The target was phage minor tail protein U from Alphaproteobacteria, possibly a single domain of it. The site lay mostly across its strands, where a hydrophobic patch adjoined a spread of acidic side chains.

Target sequence: MANPDLELQQAVIAALAGDAALMEVVHGVYDSTKASSDGAPWGDQQGYVSLGPEDESEDHHDCFTIEEITVQIDCWSKKPGRVHAKQILRAVRNVLSGAELPLPSFGNVLTELELQRIVPDPEEGVTHGILQFTFEIQVH

Starting minibinder, 70 residues: MTIEEKMRALSERYRDFFDSPRLFRFIMRIGEQYMREHGGELSPEELEELARFFERYHERRAERKRRRRR

In silico complex, binder last:
Amino acid sequence: MANPDLELQQAVIAALAGDAALMEVVHGVYDSTKASSDGAPWGDQQGYVSLGPEDESEDHHDCFTIEEITVQIDCWSKKPGRVHAKQILRAVRNVLSGAELPLPSFGNVLTELELQRIVPDPEEGVTHGILQFTFEIQVH
Amino acid sequence: MTIEEKMRALSERYRDFFDSPRLFRFIMRIGEQYMREHGGELSPEELEELARFFERYHERRAERKRRRRR
Repeated sequence: MANPDLELQQAVIAALAGDAALMEVVHGVYDSTKASSDGAPWGDQQGYVSLGPEDESEDHHDCFTIEEITVQIDCWSKKPGRVHAKQILRAVRNVLSGAELPLPSFGNVLTELELQRIVPDPEEGVTHGILQFTFEIQVH
Repeated sequence: MTIEEKMRALSERYRDFFDSPRLFRFIMRIGEQYMREHGGELSPEELEELARFFERYHERRAERKRRRRR
């Protein structure tokens, strides 16, 4: 049986990593937060995107099942101020809210932005942007 | 009333429930697939089932949105 959670993760990473505008402002897109002492994820762009926590539930109807997955997208910036973080957040939104994600096994997917927030990070010089998206996936 | 007329009436009745064109299209694709699986013709009972799905889905989504607001 096809796994909508796995296909969604792969589709989100592929869509983000494949977007030229986003990749101009971040070094990479990763499936988990990287250690801040590791220089590799920051690159010359001094920023990266990672997948954060998920929530998953199923909504069963008489003849349909809809899987709902809420995914946090973490956007990290080492550049001073909030401008770079806001650029990353906007680019991610343009990718994920711009078109229906192609999942190989699921032909009907809805993406909704739930939340955008910039929060202080305990590490000096790091700005943490947060996006939450809900994906509604029609499952047979 | 033909099935096409019934689907149009359902989509018009619930359009205000779904104020996003993407959400509306998502739901209508579900209805279209249901119709194809039933040979393109739905009984009155099957149409009521779709109507209950639209209302229940809208209610559940509204509740989810309220829960995320603080």

All structures and outcomes described here were computed predictions, and none was confirmed by experiment.

The binder met the site with its second and third helices. Its Leu23, Phe26, Ile30, Tyr34, Leu50, Phe53 and Tyr57 covered the target surface around Phe64, Ile66, Val109 and Leu110. Further along helix 3, its Arg60, Arg61, Arg64, Lys65 and Arg68 formed salt bridges with the target's Asp59, Glu68, Glu112, Glu114 and Glu136. Each variant was compared with the best design up to that point, the incumbent.

The first variant combined F53Y and R61P in helix 3, and it scored below the starting design. Binder Tyr53 lay against target His61, Phe64 and Ile66 as the phenylalanine had, but Pro61 gave up the salt bridge to target Glu112. Proline also lacks the backbone hydrogen that a helix relies on, making it the likelier cause, although the swaps were not separated.

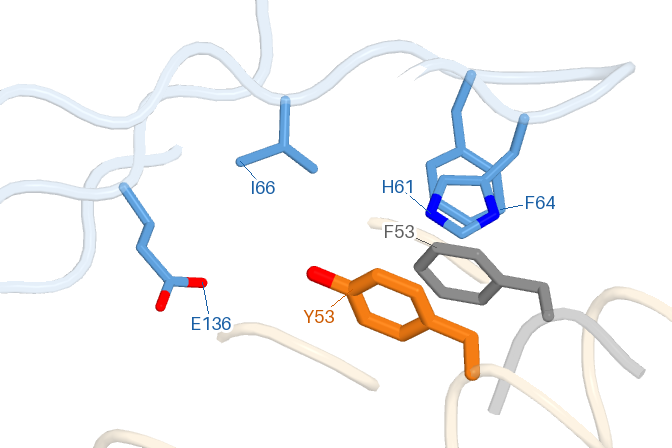
F53Y, with the old side chain in gray, the new one in orange, and target His61, Phe64, Ile66 and Glu136 in blue. Here and below, any dashes link polar atoms that lie close in one sampled model; the text goes by what most predictions agree on, which may be fewer bonds.

I27M, in helix 2, was predicted to be tolerated, scoring about level with the incumbent. Neither isoleucine nor methionine made lasting contact with the target, which probably explains why exchanging these hydrophobic residues mattered little. The starting design stayed in place.

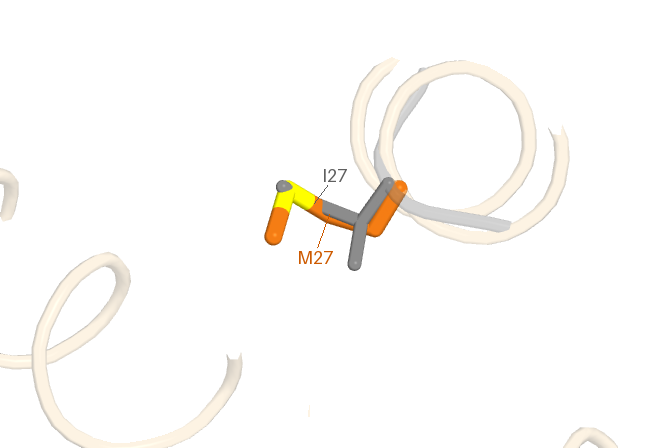
I27M, with no target residue near enough to be drawn.

Pairing F26N in helix 2 with R64W in helix 3 was predicted to be severely damaging. Binder Phe26 had nestled among target Ile66, Asn108, Val109, Leu110 and Glu136, while Arg64 had bridged to target Glu68 and Glu136. The variant could not be placed reliably on the target, so its new contacts were unknown. Losing the aromatic ring, the charge or both could have been responsible.

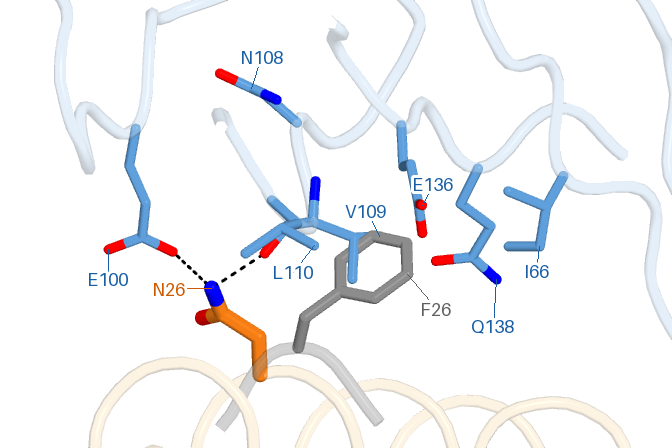
F26N among target Ile66, Asn108, Val109, Leu110 and Glu136.

A variant with Y34H in helix 2 and R56E in helix 3 scored above the incumbent. Binder His34 kept the tyrosine's contacts with target Cys63 and Phe64. Glu56 retained a hydrogen bond to target His61, while binder Arg60 took over the old arginine's packing against that ring and its bond to the target's His60 backbone. Removing a neighboring positive charge may have helped Arg60 settle there, but neither swap could be credited alone. Both were carried forward.

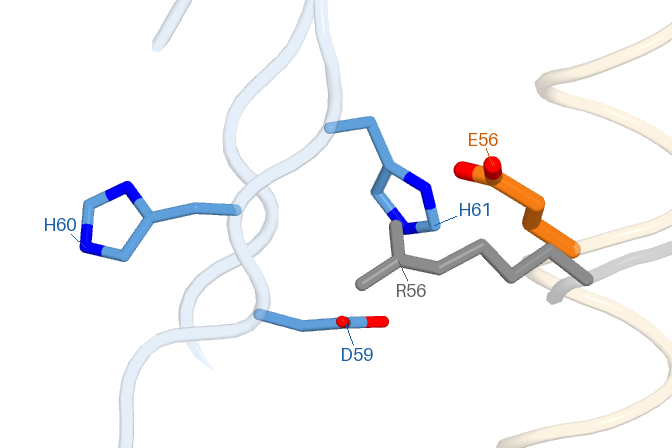
R56E beside target Asp59, His60 and His61.

With I30L in helix 2, the design scored below the new incumbent. Leucine touched target Phe64 and Gln138 just as isoleucine had, so the local contacts did not explain the drop. Elsewhere, binder Leu23 left target Leu110 and binder Glu49 approached the similarly charged target Asp62, suggesting that the altered branching changed how the helices sat.

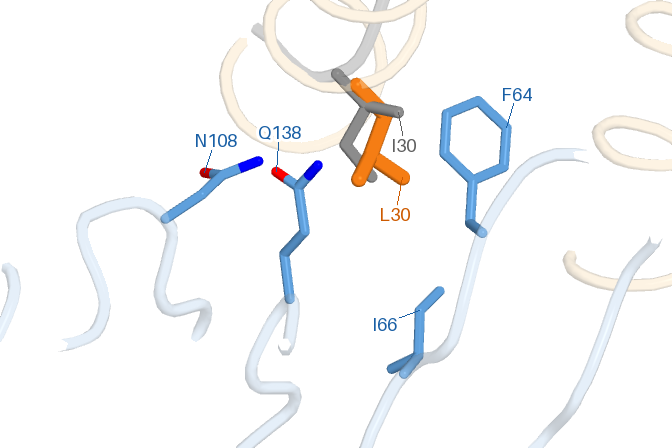
I30L with target Phe64, Ile66, Asn108 and Gln138.

The helix 3 swap L50A was predicted to be damaging. Binder Leu50 had rested against target Phe64, and alanine no longer reached the target. Leaving that aromatic ring less covered was a plausible cause, and binder Glu49 again drew close to target Asp62.

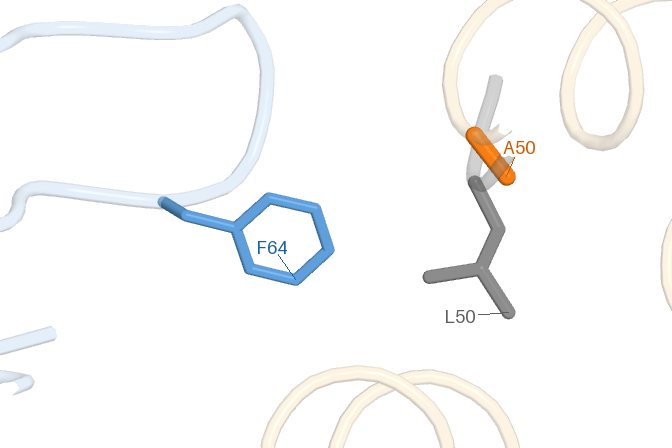
L50A next to target Phe64.

L23W and H34N, made together in helix 2, scored far below the incumbent. Binder Trp23 still met target Leu110, but Asn34 only grazed target Cys63 and Phe64, where histidine had packed. Binder Tyr57 also lost its hold on target Ile66 and Glu136. Added bulk at one end of the helix or the missing ring at the other may have unsettled the fit.

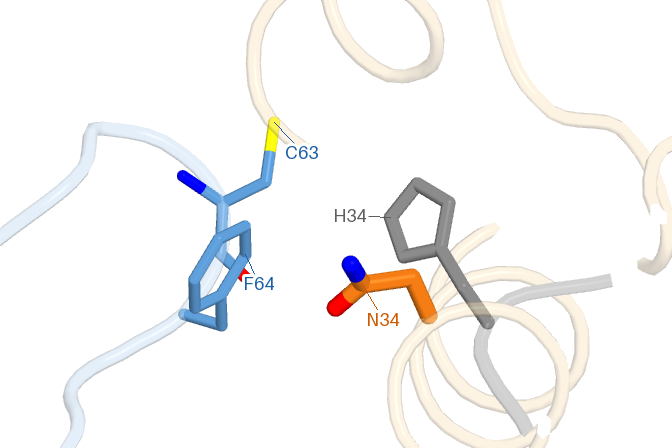
H34N beside target Cys63 and Phe64.

R29T in helix 2 was predicted to be tolerated, with no clear gain, and was not kept. Threonine preserved the packing against target Asn108 but dropped the arginine's salt bridge to target Glu100. That charge pair therefore appeared dispensable.

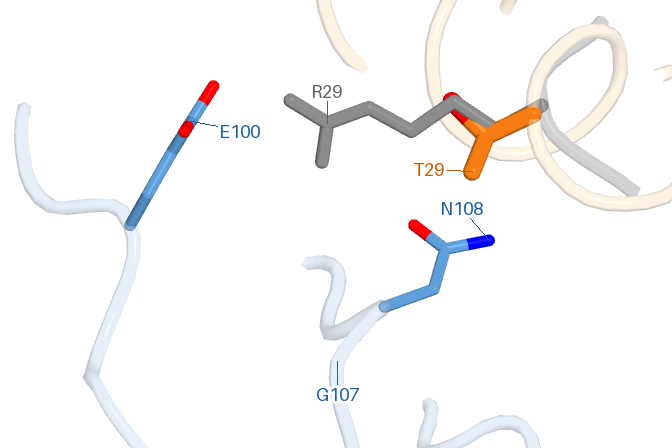
R29T near target Glu100, Gly107 and Asn108.

The double charge reversal R29E and R60E was predicted to be strongly damaging. Binder Glu29 now faced target Glu100, and binder Glu60 faced target Asp59, so a salt bridge on each helix became a likely repulsion. The binder's Phe26 also lost its contact with target Ile66 and its backbone hydrogen bond to target Asn108.

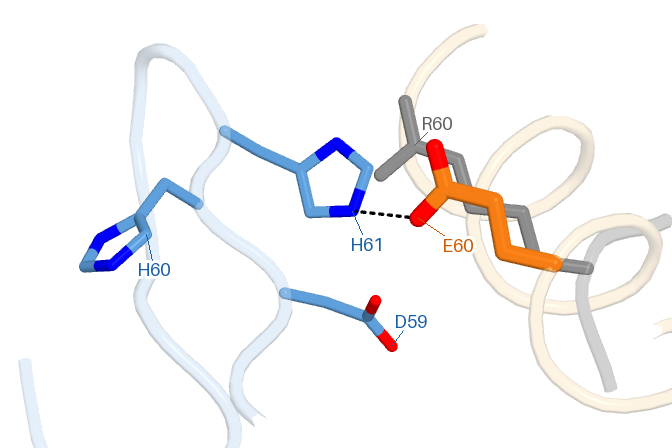
R60E alongside target Asp59, His60 and His61.

Combining I30V in helix 2 with E56P in helix 3 gave a variant that scored far below the incumbent. Binder Val30 still reached target Phe64 and Gln138, adding a backbone hydrogen bond to the latter, whereas Pro56 lost the bond to target His61. The binder shifted on the site, and its Arg60 no longer paired with target Asp59. A proline distorting helix 3 would fit that movement, though valine may have contributed.

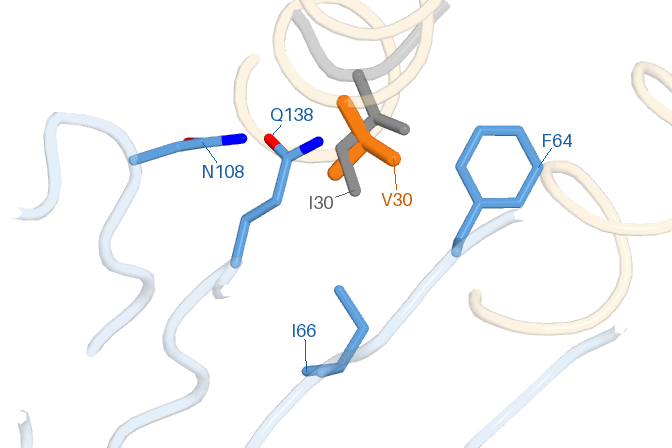
I30V with target Phe64, Ile66, Asn108 and Gln138.

R29K scored about level with the incumbent, which was retained. Lysine stayed against target Asn108 and formed a hydrogen bond to the backbone of target Gly107 in place of the bridge to target Glu100. As with threonine, losing that bridge carried no evident cost.

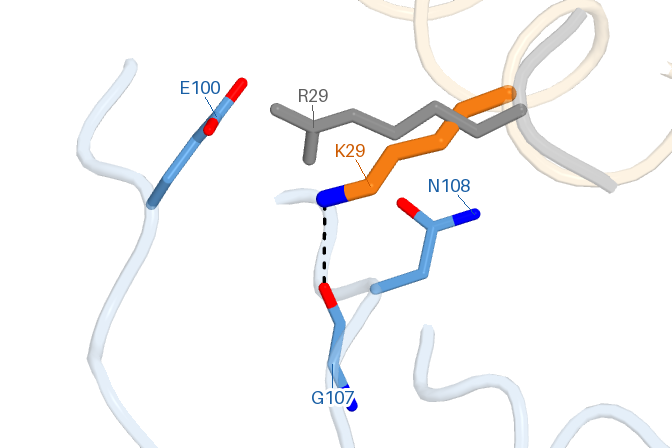
R29K near target Glu100, Gly107 and Asn108.

The helix 2 swap R22E was predicted to be advantageous and was carried forward. Arginine had only brushed target Gly98, Leu110 and Thr111, and glutamate likewise skimmed the first two, so direct contacts offered little explanation. Further along the helix, binder Ile30 and Gln33 gained contacts with target Asn108, while binder Phe26 lost its bond to that residue and its packing with target Ile66. The benefit may have been indirect, perhaps through reduced repulsion among the binder's own arginines.

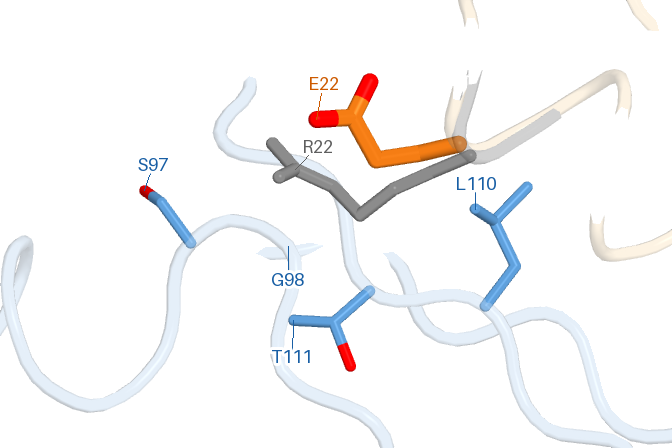
R22E with target Ser97, Gly98, Leu110 and Thr111.

R61S in helix 3 scored far below this incumbent. Binder Arg61 had formed a salt bridge with target Glu112, and serine found no stable partner. Since the earlier proline variant had lost the same bridge and also fared poorly, a long, positive side chain appeared important here.

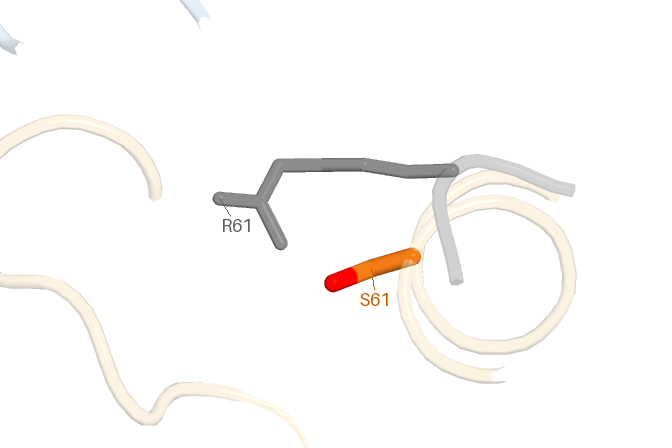
R61S, with the old binder overlaid on the new pose and no target residue close enough to be drawn.

On its own, R60E was predicted to be damaging. Binder Arg60 had paired with target Asp59, bonded to the target's His60 backbone and leaned on its His61. Glutamate made a hydrogen bond to that His61 but set a negative charge beside Asp59, probably a poor exchange. The drop was milder than with R29E included, hinting that both reversals had mattered, although the incumbents differed.

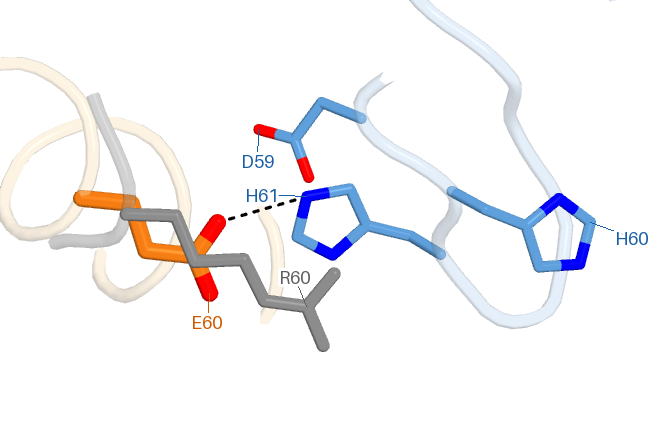
R60E beside target Asp59, His60 and His61.

F53N, in helix 3, scored far above the incumbent and replaced it. Phenylalanine had lain against target His61, Phe64 and Ile66. Asparagine gave up Ile66, kept the other two and added target Cys63, while forming hydrogen bonds to the backbone of target Asp62 and Cys63. Binder His34 also gained a bond to the Cys63 backbone. The small amide probably suited this loop because it could satisfy backbone polar groups that a phenyl ring could only cover.

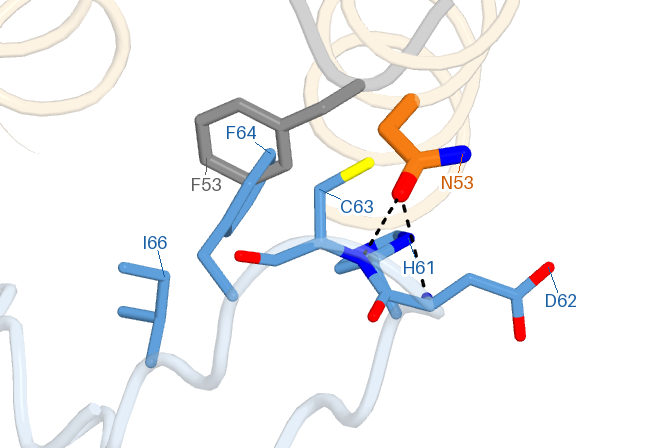
F53N with target His61, Asp62, Cys63, Phe64 and Ile66.

K65R in helix 3 was predicted to be tolerated, leaving the standing essentially unchanged, and was not adopted. Arginine made the same salt bridges to target Glu112 and Glu114 as lysine, so either positive side chain seemed to serve.

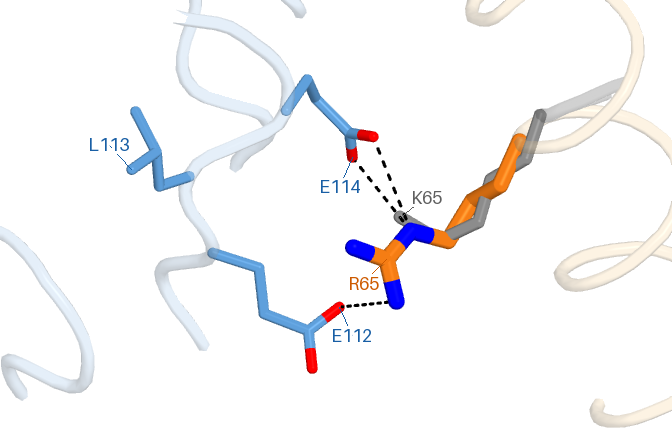
K65R near target Glu112, Leu113 and Glu114.

A variant carrying F26W in helix 2 and Y57V in helix 3 scored below the incumbent. Binder Trp26 kept the phenylalanine's packing partners and bonded to the backbone of target Asn108 and Glu136. Val57 still touched target His61 and Phe64, but lost the tyrosine's contact with target Ile66 and its hydrogen bond to target Glu136. The contacts pointed toward the shorter valine as the cost, though neither swap was tested alone.

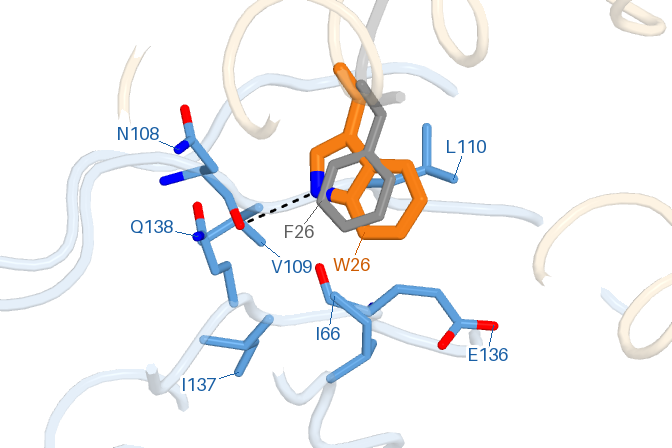
F26W among target Ile66, Asn108, Val109, Leu110 and Glu136.

The best design overall was therefore the F53N variant, which also carried R22E, Y34H and R56E. It scored far above the starting design, and its interface was predicted with confidence.

Final sequence: MTIEEKMRALSERYRDFFDSPELFRFIMRIGEQHMREHGGELSPEELEELARNFEEYHERRAERKRRRRR

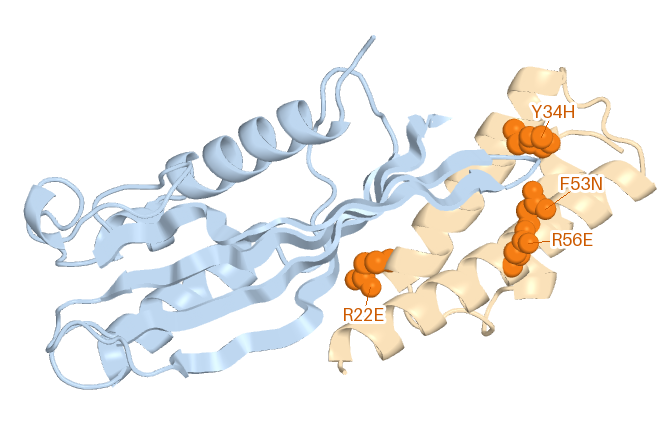
The whole final complex, with the target in pale blue, the binder in pale orange and the side chains that differ from the start as orange spheres.

The predictions favored a binder that covered the target's hydrophobic patch with well-fitted side chains: Leu23, Phe26, Ile30, Leu50, Phe54 and Tyr57 in the final design. Single swaps supported isoleucine over leucine at binder position 30 and leucine over alanine at 50. At the target's Asp62 and Cys63 loop, they favored polar groups able to bond to the backbone, above all binder Asn53, with His34 alongside and Glu56 reaching target His61.

Across the acidic strands, the predictions favored long, positive side chains on helix 3. The evidence was clearest for binder Arg60 and Arg61, while Arg64 and Arg68 supplied further salt bridges and position 65 accepted lysine or arginine. Helix 2 had less need of positive charge, since position 29 tolerated threonine and position 22 did better with glutamate. The changes to avoid were an acid at binder position 60, loss of the charge at 61 and trimming of the leucine over target Phe64. On the less direct evidence of paired swaps, the predictions also disfavored proline in helix 3 and the loss of rings at binder positions 26, 34 and 57.